Biochemist: The target is an ArsR/SmtB family transcription factor from Alphaproteobacteria.

Target sequence: MSIEDQYDALFKALGHRVRRRLLDLLRSGPQTTGHLCEAMHELDRCTVMQHLRVLERAGLVVVERRGRERWNHFDALPIHDLLYRAVAN

Starting binder: DILEYMKKKLKDYDSAAKALSYLASGGDLGSFAAALKEAIEALEEDDDDDDDDEEKEDLISFLEFLYDVVQQ

A model of the two together, with the target as the first chain:
């Protein structure tokens, strides 16, 4: 996967308001999928999980399993790397 | 390259694109953050006759998200 393909995947992942909202919720700390579904009460659980999967594939969410719970962590490093490359030019 | 992607998304918001270009050319994250803030402000001031509120609000939301991430 090229660098440009990685950037395109990041922009596509960030191009949806729901996914940006999910990342905003995770900015203050890791959250379980159950907590995210409660915060996104206008969406069903299946829809929230689909968005989280897109974020996970883009590298923006890292999942930690604690027992039966799935804890979602926001990893901003791909975004910082992309922005750093932009300003370094 | 990131600036090229952003310019393509901002194609119909010329004042915001110009603000980003000016400040992002400063070559650091502080300059880029300032450009994002100016672009957001320019979009909020834009009261043209066309009602593209959904696209405009989504773009503002996207730029605000980036601004918050840069500020970490």
């Amino acid at each position: 996967m090229s660098i440009e393909d990685q950037y395109d995947a990041l922009f596509k992942a960030l191009g949806h308001r729901v996914r940006r909202r999910l990342l905003d919720l995770l900015r203050s700390g890791p959250q379980t999928t159950g907590h995210l579904c409660e915060a996104m009460h206008e969406l069903d659980r299946c829809t929230v999980m689909q968005h989280l999967r897109v974020l996970e594939r883009a590298g923006l969410v890292v999942v930690e399993r604690r027992g039966r719970e799935r804890w979602n962590h926001f990893d901003a490093l791909p975004i910082h790397d992309l922005l750093y490359r932009a300003v370094a030019n | 390259d990131i600036l090229e992607y952003m310019k393509k998304k901002l194609k119909d918001y010329d004042s915001a694109a110009k603000a980003l270009s000016y400040l992002a050319s400063g070559g650091d994250l502080g300059s880029f953050a300032a450009a994002l803030k100016e672009a957001i402000e320019a979009l909020e001031e834009d009261d043209d006759d066309d009602d593209d509120d959904e696209e405009k609000e989504d773009l503002i939301s996207f730029l605000e998200f980036l601004y918050d991430v840069v500020q970490q």

Structural biologist: Every structure and binding effect we discuss is a computed prediction, not a measurement.

Biochemist: What does Asp28Thr do, in a loop of the binder?

Structural biologist: Predicted binding is about the same. Both side chains only graze the target's Val87, so the charge seems unimportant here. We keep the starting binder as the working design.

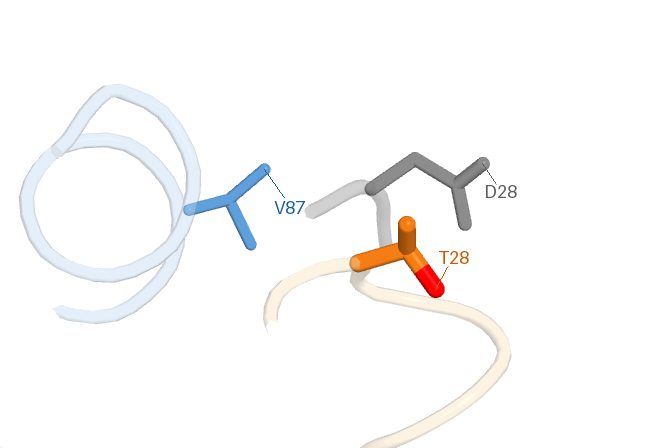
Asp28Thr beside target Val87, with the old side chain gray, the new one orange and target residues blue. Only one of the repeated predictions is pictured each time, with dashes for its possible hydrogen bonds; some don't hold up in repeat predictions, and the text doesn't count them.

Biochemist: And Val69Phe, in the binder's fourth helix?

Structural biologist: Predicted binding is stronger, and this becomes the working design. Valine rests against the target's Ile79 alone, while phenylalanine also reaches Phe74, Ala76, His80 and Leu83, plausibly filling out a largely nonpolar patch. Elsewhere, binder Glu64 and Asp68 gain salt bridges to target Arg20, and binder Ser61 gains a hydrogen bond to the backbone of target Leu14.

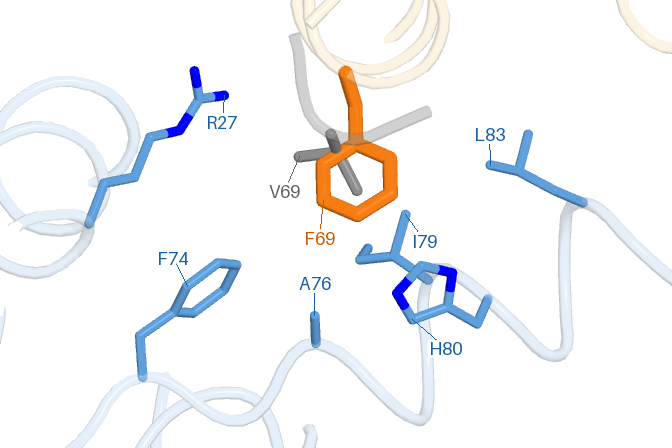
Val69Phe with target Arg27, Phe74, Ala76, Ile79, His80 and Leu83.

Biochemist: What about Lys9Asp in the first helix with Leu29Val in the third?

Structural biologist: Predicted binding is far weaker, with no reliable placement of the binder. In the working design, Lys9 lies against the target's Phe11, and Leu29 against its Leu83 and Val87. Both swaps shorten a packing side chain and one reverses a charge, so either could be responsible.

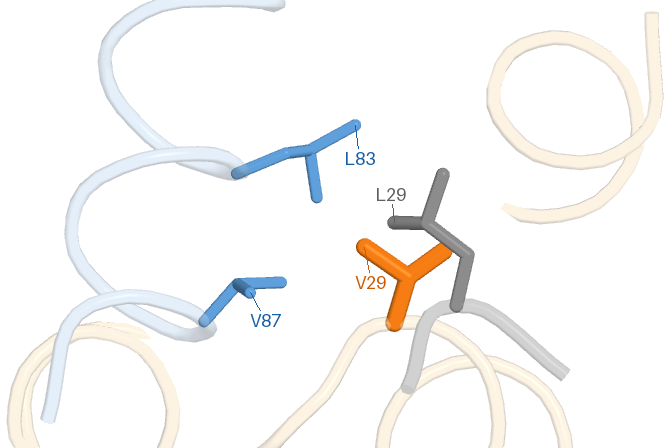
Leu29Val with target Leu83 and Val87.

Biochemist: How does Tyr5His fare, in the first helix?

Structural biologist: It gives weaker predicted binding. Histidine retains tyrosine's contact with the target's Tyr7 and hydrogen bond to its Asp8, but no longer packs against Asp8, suggesting that the larger ring fits better. Binder Lys9 gains a salt bridge, while binder Leu29, Ser61 and Asp68 lose contacts.

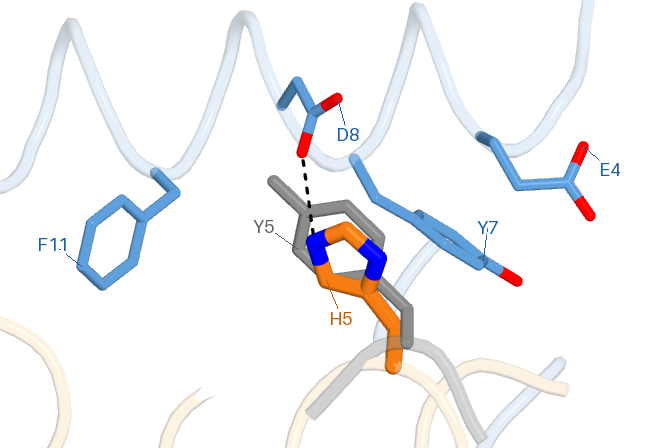
Tyr5His with target Glu4, Tyr7, Asp8 and Phe11.

Biochemist: And Ser61Asn, in the fourth helix?

Structural biologist: Predicted binding gets stronger, so we carry it forward. Serine touches the target's Gly15 and hydrogen-bonds to its Leu14 backbone. Asparagine bonds instead to the Gly15 backbone and to Arg20, and packs against Gly15, His16 and Arg20. The longer amide, both a donor and an acceptor, seems suited to this polar spot.

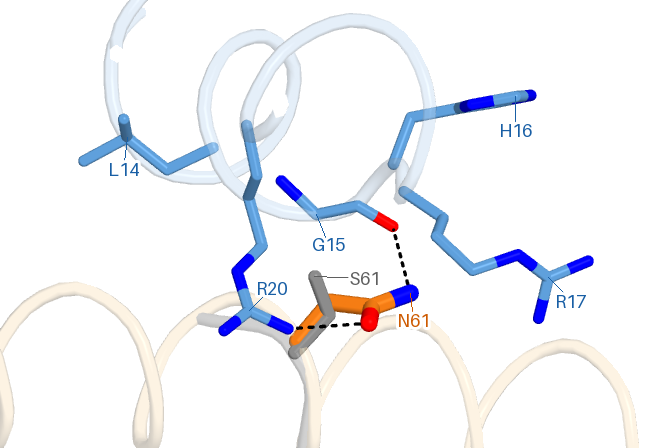
Ser61Asn with target Leu14, Gly15, His16, Arg17 and Arg20.

Biochemist: What comes of Lys8Leu together with Phe62His?

Structural biologist: Much weaker predicted binding, and no trustworthy model of the complex. Lys8, in the first helix, only brushes the target's Glu4, whereas Phe62, in the fourth, sits against its Phe11 and Leu14. A polar histidine may suit that greasy surface poorly, but this mutant cannot separate the swaps.

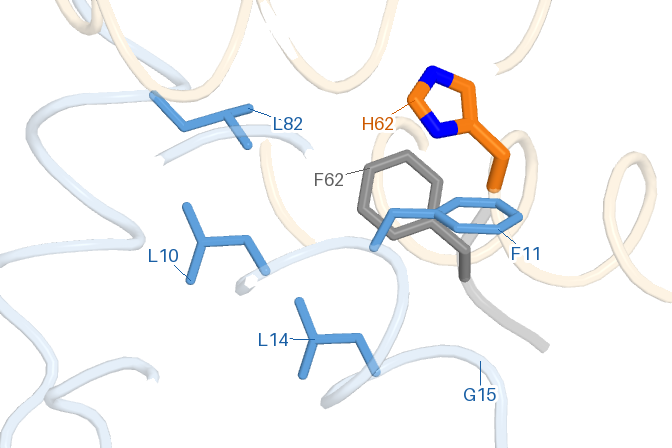
Phe62His laid onto the earlier design's pose, with target Leu10, Phe11, Leu14, Gly15 and Leu82.

Biochemist: How about Asp58Ser, earlier in the fourth helix?

Structural biologist: Predicted binding is stronger, and the swap joins the working design. Aspartate hardly meets the target's Phe11 and Gly15, while serine settles against both, perhaps because it is smaller and uncharged. Binder Lys8 also gains a salt bridge to target Glu4, though binder Asn61 loses its backbone hydrogen bond.

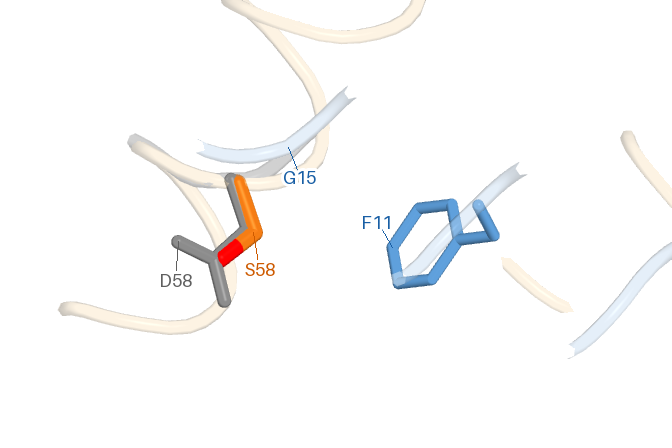
Asp58Ser with target Phe11 and Gly15.

Biochemist: And Glu4Lys with Val70Ala, at opposite ends of the binder?

Structural biologist: This pair makes predicted binding weaker. Binder position 4 has no consistent target contact with either charge. Val70 packs against the target's Leu83, which alanine scarcely reaches. Lost nonpolar contact is a plausible cause, though the charge reversal may contribute.

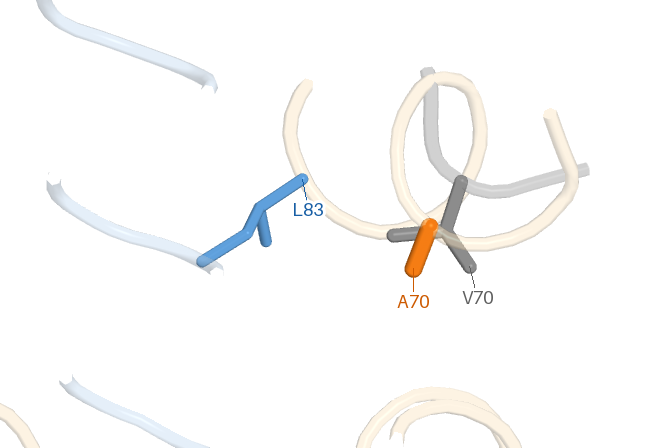
Val70Ala with target Leu83.

Biochemist: What happens with Lys9Ala plus Leu59Met?

Structural biologist: Predicted binding becomes far weaker. Methionine, in the fourth helix, preserves leucine's contact with the target's Phe11, but alanine gives up lysine's. Binder Tyr5 also leaves target Glu4. Lysine's long hydrocarbon stem may matter, although neither mutant at position 9 changes it alone.

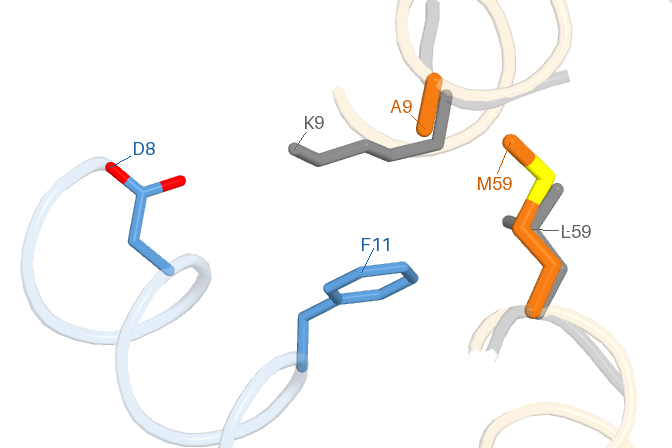
Leu59Met and Lys9Ala with target Asp8 and Phe11.

Biochemist: And Ala34Lys, in the third helix?

Structural biologist: Predicted binding is essentially unchanged, so alanine stays. Neither residue steadily touches the target, which probably explains why the added length and charge are tolerated.

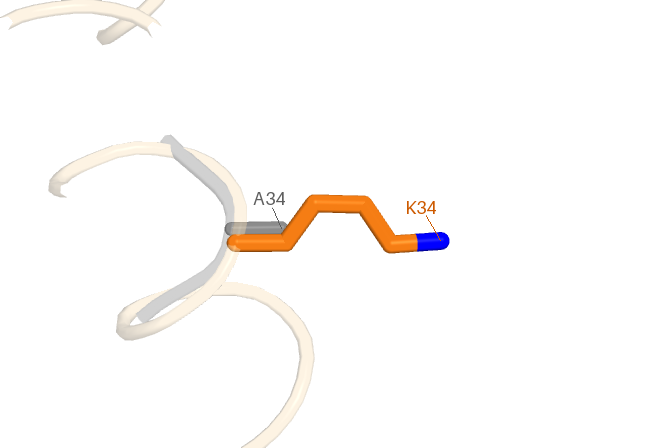
Ala34Lys, with no target residue close enough to be drawn.

Biochemist: What does Tyr5Val do?

Structural biologist: It leaves predicted binding far weaker, without a dependable bound arrangement. In the working design, tyrosine lies against the target's Glu4, Tyr7 and Asp8 and hydrogen-bonds to Asp8. Valine's short side chain cannot make that bond and probably covers less surface.

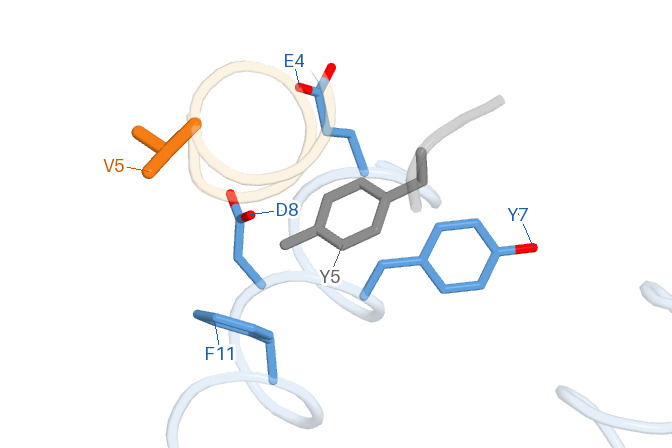
Tyr5Val laid onto the earlier design's pose, with target Glu4, Tyr7, Asp8 and Phe11.

Biochemist: How do Ile2Phe and Lys8Arg fare together, both in the first helix?

Structural biologist: Predicted binding is stronger, and both enter the working design. Phenylalanine keeps isoleucine's contacts with the target's Tyr7, Leu82 and Ala86 but drops Arg85. Arginine maintains lysine's salt bridge to target Glu4. The new contacts are elsewhere: binder Phe32 meets target Val87, and binder Phe62 meets target Leu10. The binder may sit more snugly, but neither swap can take the credit alone.

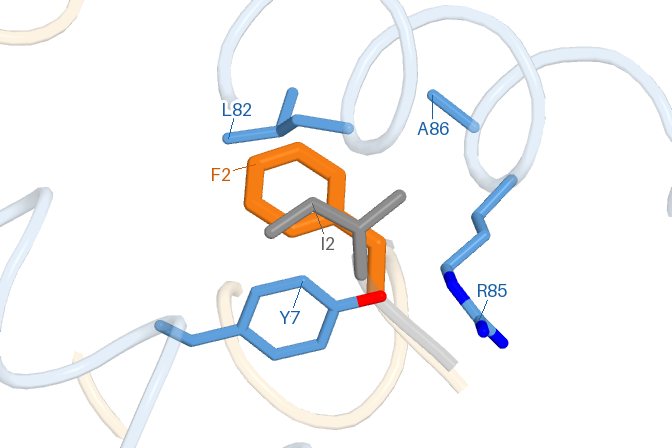
Ile2Phe with target Tyr7, Leu82, Arg85 and Ala86.

Biochemist: And Phe65Val, in the fourth helix?

Structural biologist: Weaker predicted binding follows. The ring spans the target's Leu14, Arg20, Leu23 and Ile79, while valine reaches only Leu14 and Arg20. Binder Ser58 also loses target Phe11. Being nonpolar is apparently not enough here without the reach.

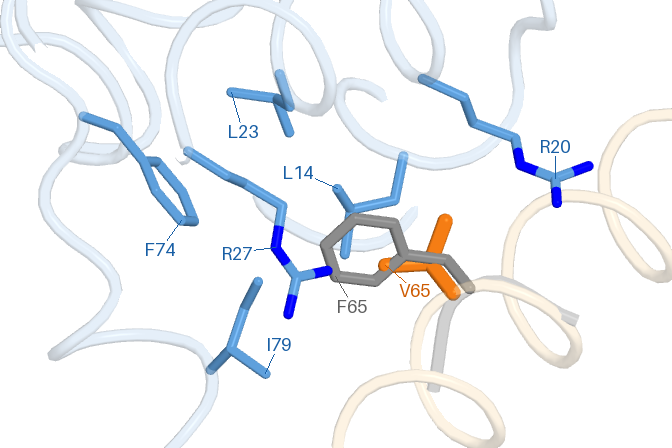
Phe65Val with target Leu14, Arg20, Leu23, Arg27, Phe74 and Ile79.

Biochemist: What about Leu3Tyr, near the binder's start?

Structural biologist: Predicted binding hardly moves, and leucine stays. It only skims the target's Ala86, and tyrosine finds no lasting contact, so little seems to be at stake.

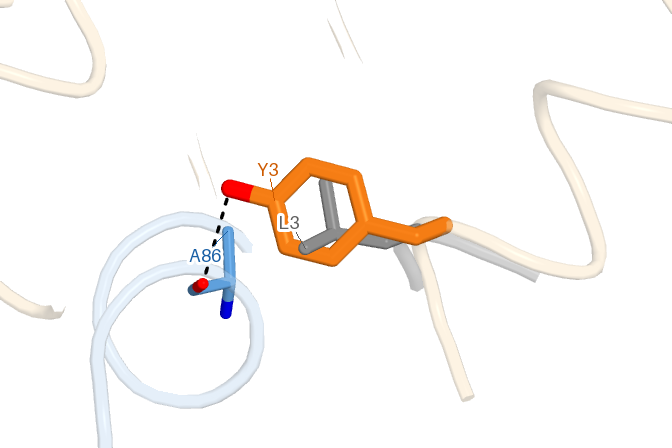
Leu3Tyr with target Ala86.

Biochemist: And Gly27Lys, in a binder loop?

Structural biologist: Predicted binding stays about level, so we keep glycine. It lies just within reach of the target's Val87, whereas lysine touches the terminal Asn89 and hydrogen-bonds to its backbone. A bond to a potentially mobile chain end may be worth little.

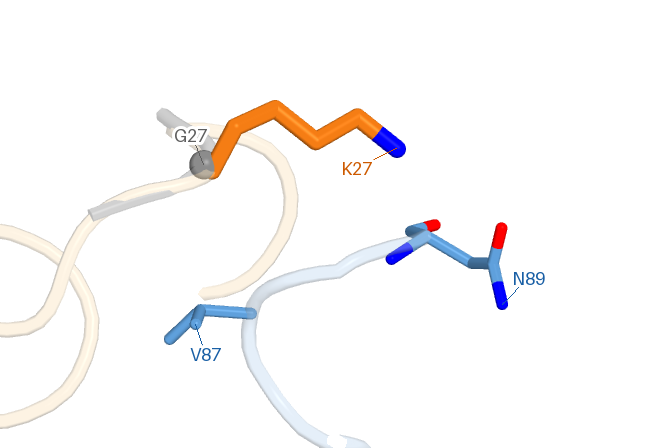
Gly27Lys with target Val87 and Asn89.

Biochemist: What does Phe62Leu do?

Structural biologist: It makes predicted binding weaker. Leucine holds on to the target's Phe11 and Leu14 but misses Leu10, which phenylalanine reaches. Binder Asn61 regains its bond to the target's Gly15 backbone, apparently too little to make up for the ring.

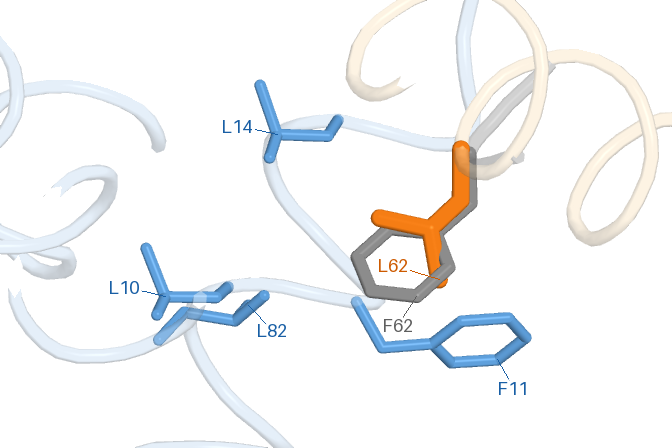
Phe62Leu with target Leu10, Phe11, Leu14 and Leu82.

Biochemist: And Gly27Lys combined with Leu10Ala, in the binder's first helix?

Structural biologist: Predicted binding is again much the same, and neither is kept. Lysine repeats its contacts with the target's Asn89, and binder Tyr5 picks up target Phe11. Binder position 10 has no regular target contact either way. Since Gly27Lys alone is neutral, Leu10Ala appears tolerated too.

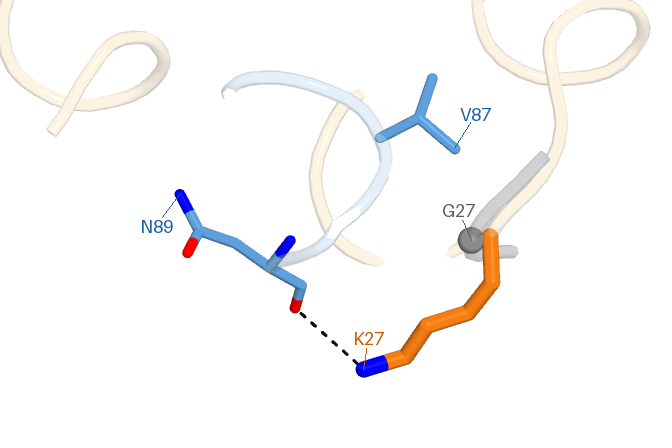
Gly27Lys in the double mutant, with target Val87 and Asn89.

Biochemist: What about Tyr5Val with Asp52Lys, in a binder loop?

Structural biologist: Predicted binding is weaker. Valine touches the target's Glu4 and Tyr7 but loses tyrosine's packing and hydrogen bond with Asp8. Binder Lys9 gains a salt bridge to Asp8, binder Ser58 loses target Phe11, and position 52 makes no steady contact before or after. The drop is smaller than with Tyr5Val alone, but the working design has changed since, so we cannot credit Asp52Lys.

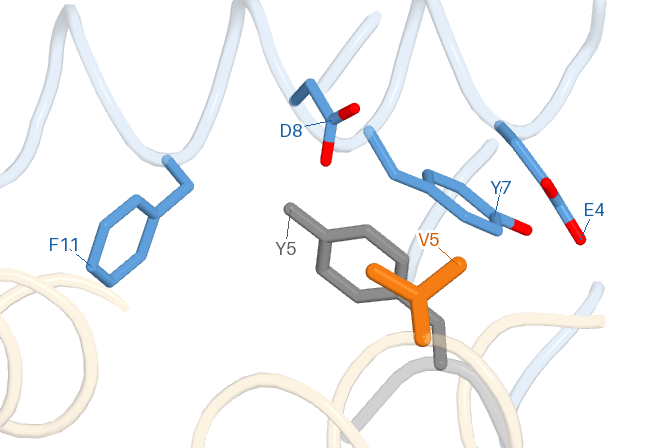
Tyr5Val in the double mutant, with target Glu4, Tyr7, Asp8 and Phe11.

Biochemist: Which design comes out best overall?

Structural biologist: The working design carrying Ile2Phe, Lys8Arg, Asp58Ser, Ser61Asn and Val69Phe. Its predicted binding is far stronger than the starting binder's, and its interface is modelled with confidence.

Final binder: DFLEYMKRKLKDYDSAAKALSYLASGGDLGSFAAALKEAIEALEEDDDDDDDDEEKESLINFLEFLYDFVQQ

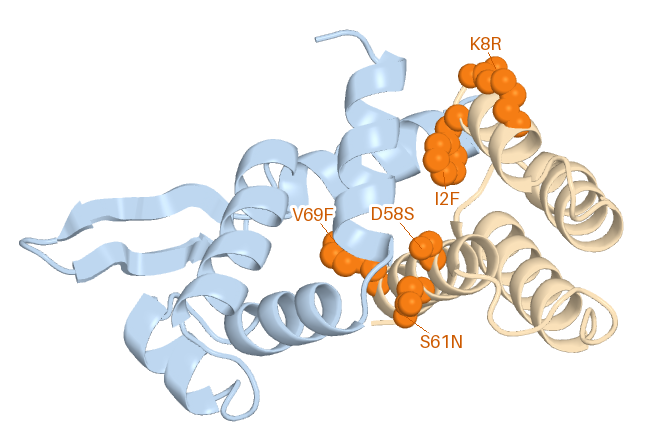
The whole final complex, with the target pale blue, the binder pale orange and side chains that differ from the start as orange spheres.

Biochemist: So what does this target want from a binder?

Structural biologist: The predictions favor large aromatic side chains along the binder's fourth helix: Phe62 against the target's Leu10, Phe11 and Leu14, Phe65 reaching its Leu23 and Ile79, and Phe69 covering its Ile79, His80 and Leu83. Binder Phe2, Leu29, Phe32 and Val70 extend the nonpolar contact over the target's Leu82, Leu83, Ala86 and Val87, though none is tested alone.

Around that core, they favor binder Tyr5 bonding to target Asp8, a small neutral residue at binder position 58, and binder Asn61 bonding to target Arg20. In the final model, binder Glu64 and Asp68 also pair with Arg20, binder Arg8 pairs with target Glu4, and binder Lys9 lies against target Phe11.

They argue against shrinking binder positions 5, 62 or 65 and, less certainly because the swaps come in pairs, against shortening 9, 29 or 70. The swaps at peripheral binder positions 3, 10, 27, 28 and 34 offer no clear predicted gain, even when they add a hydrogen bond.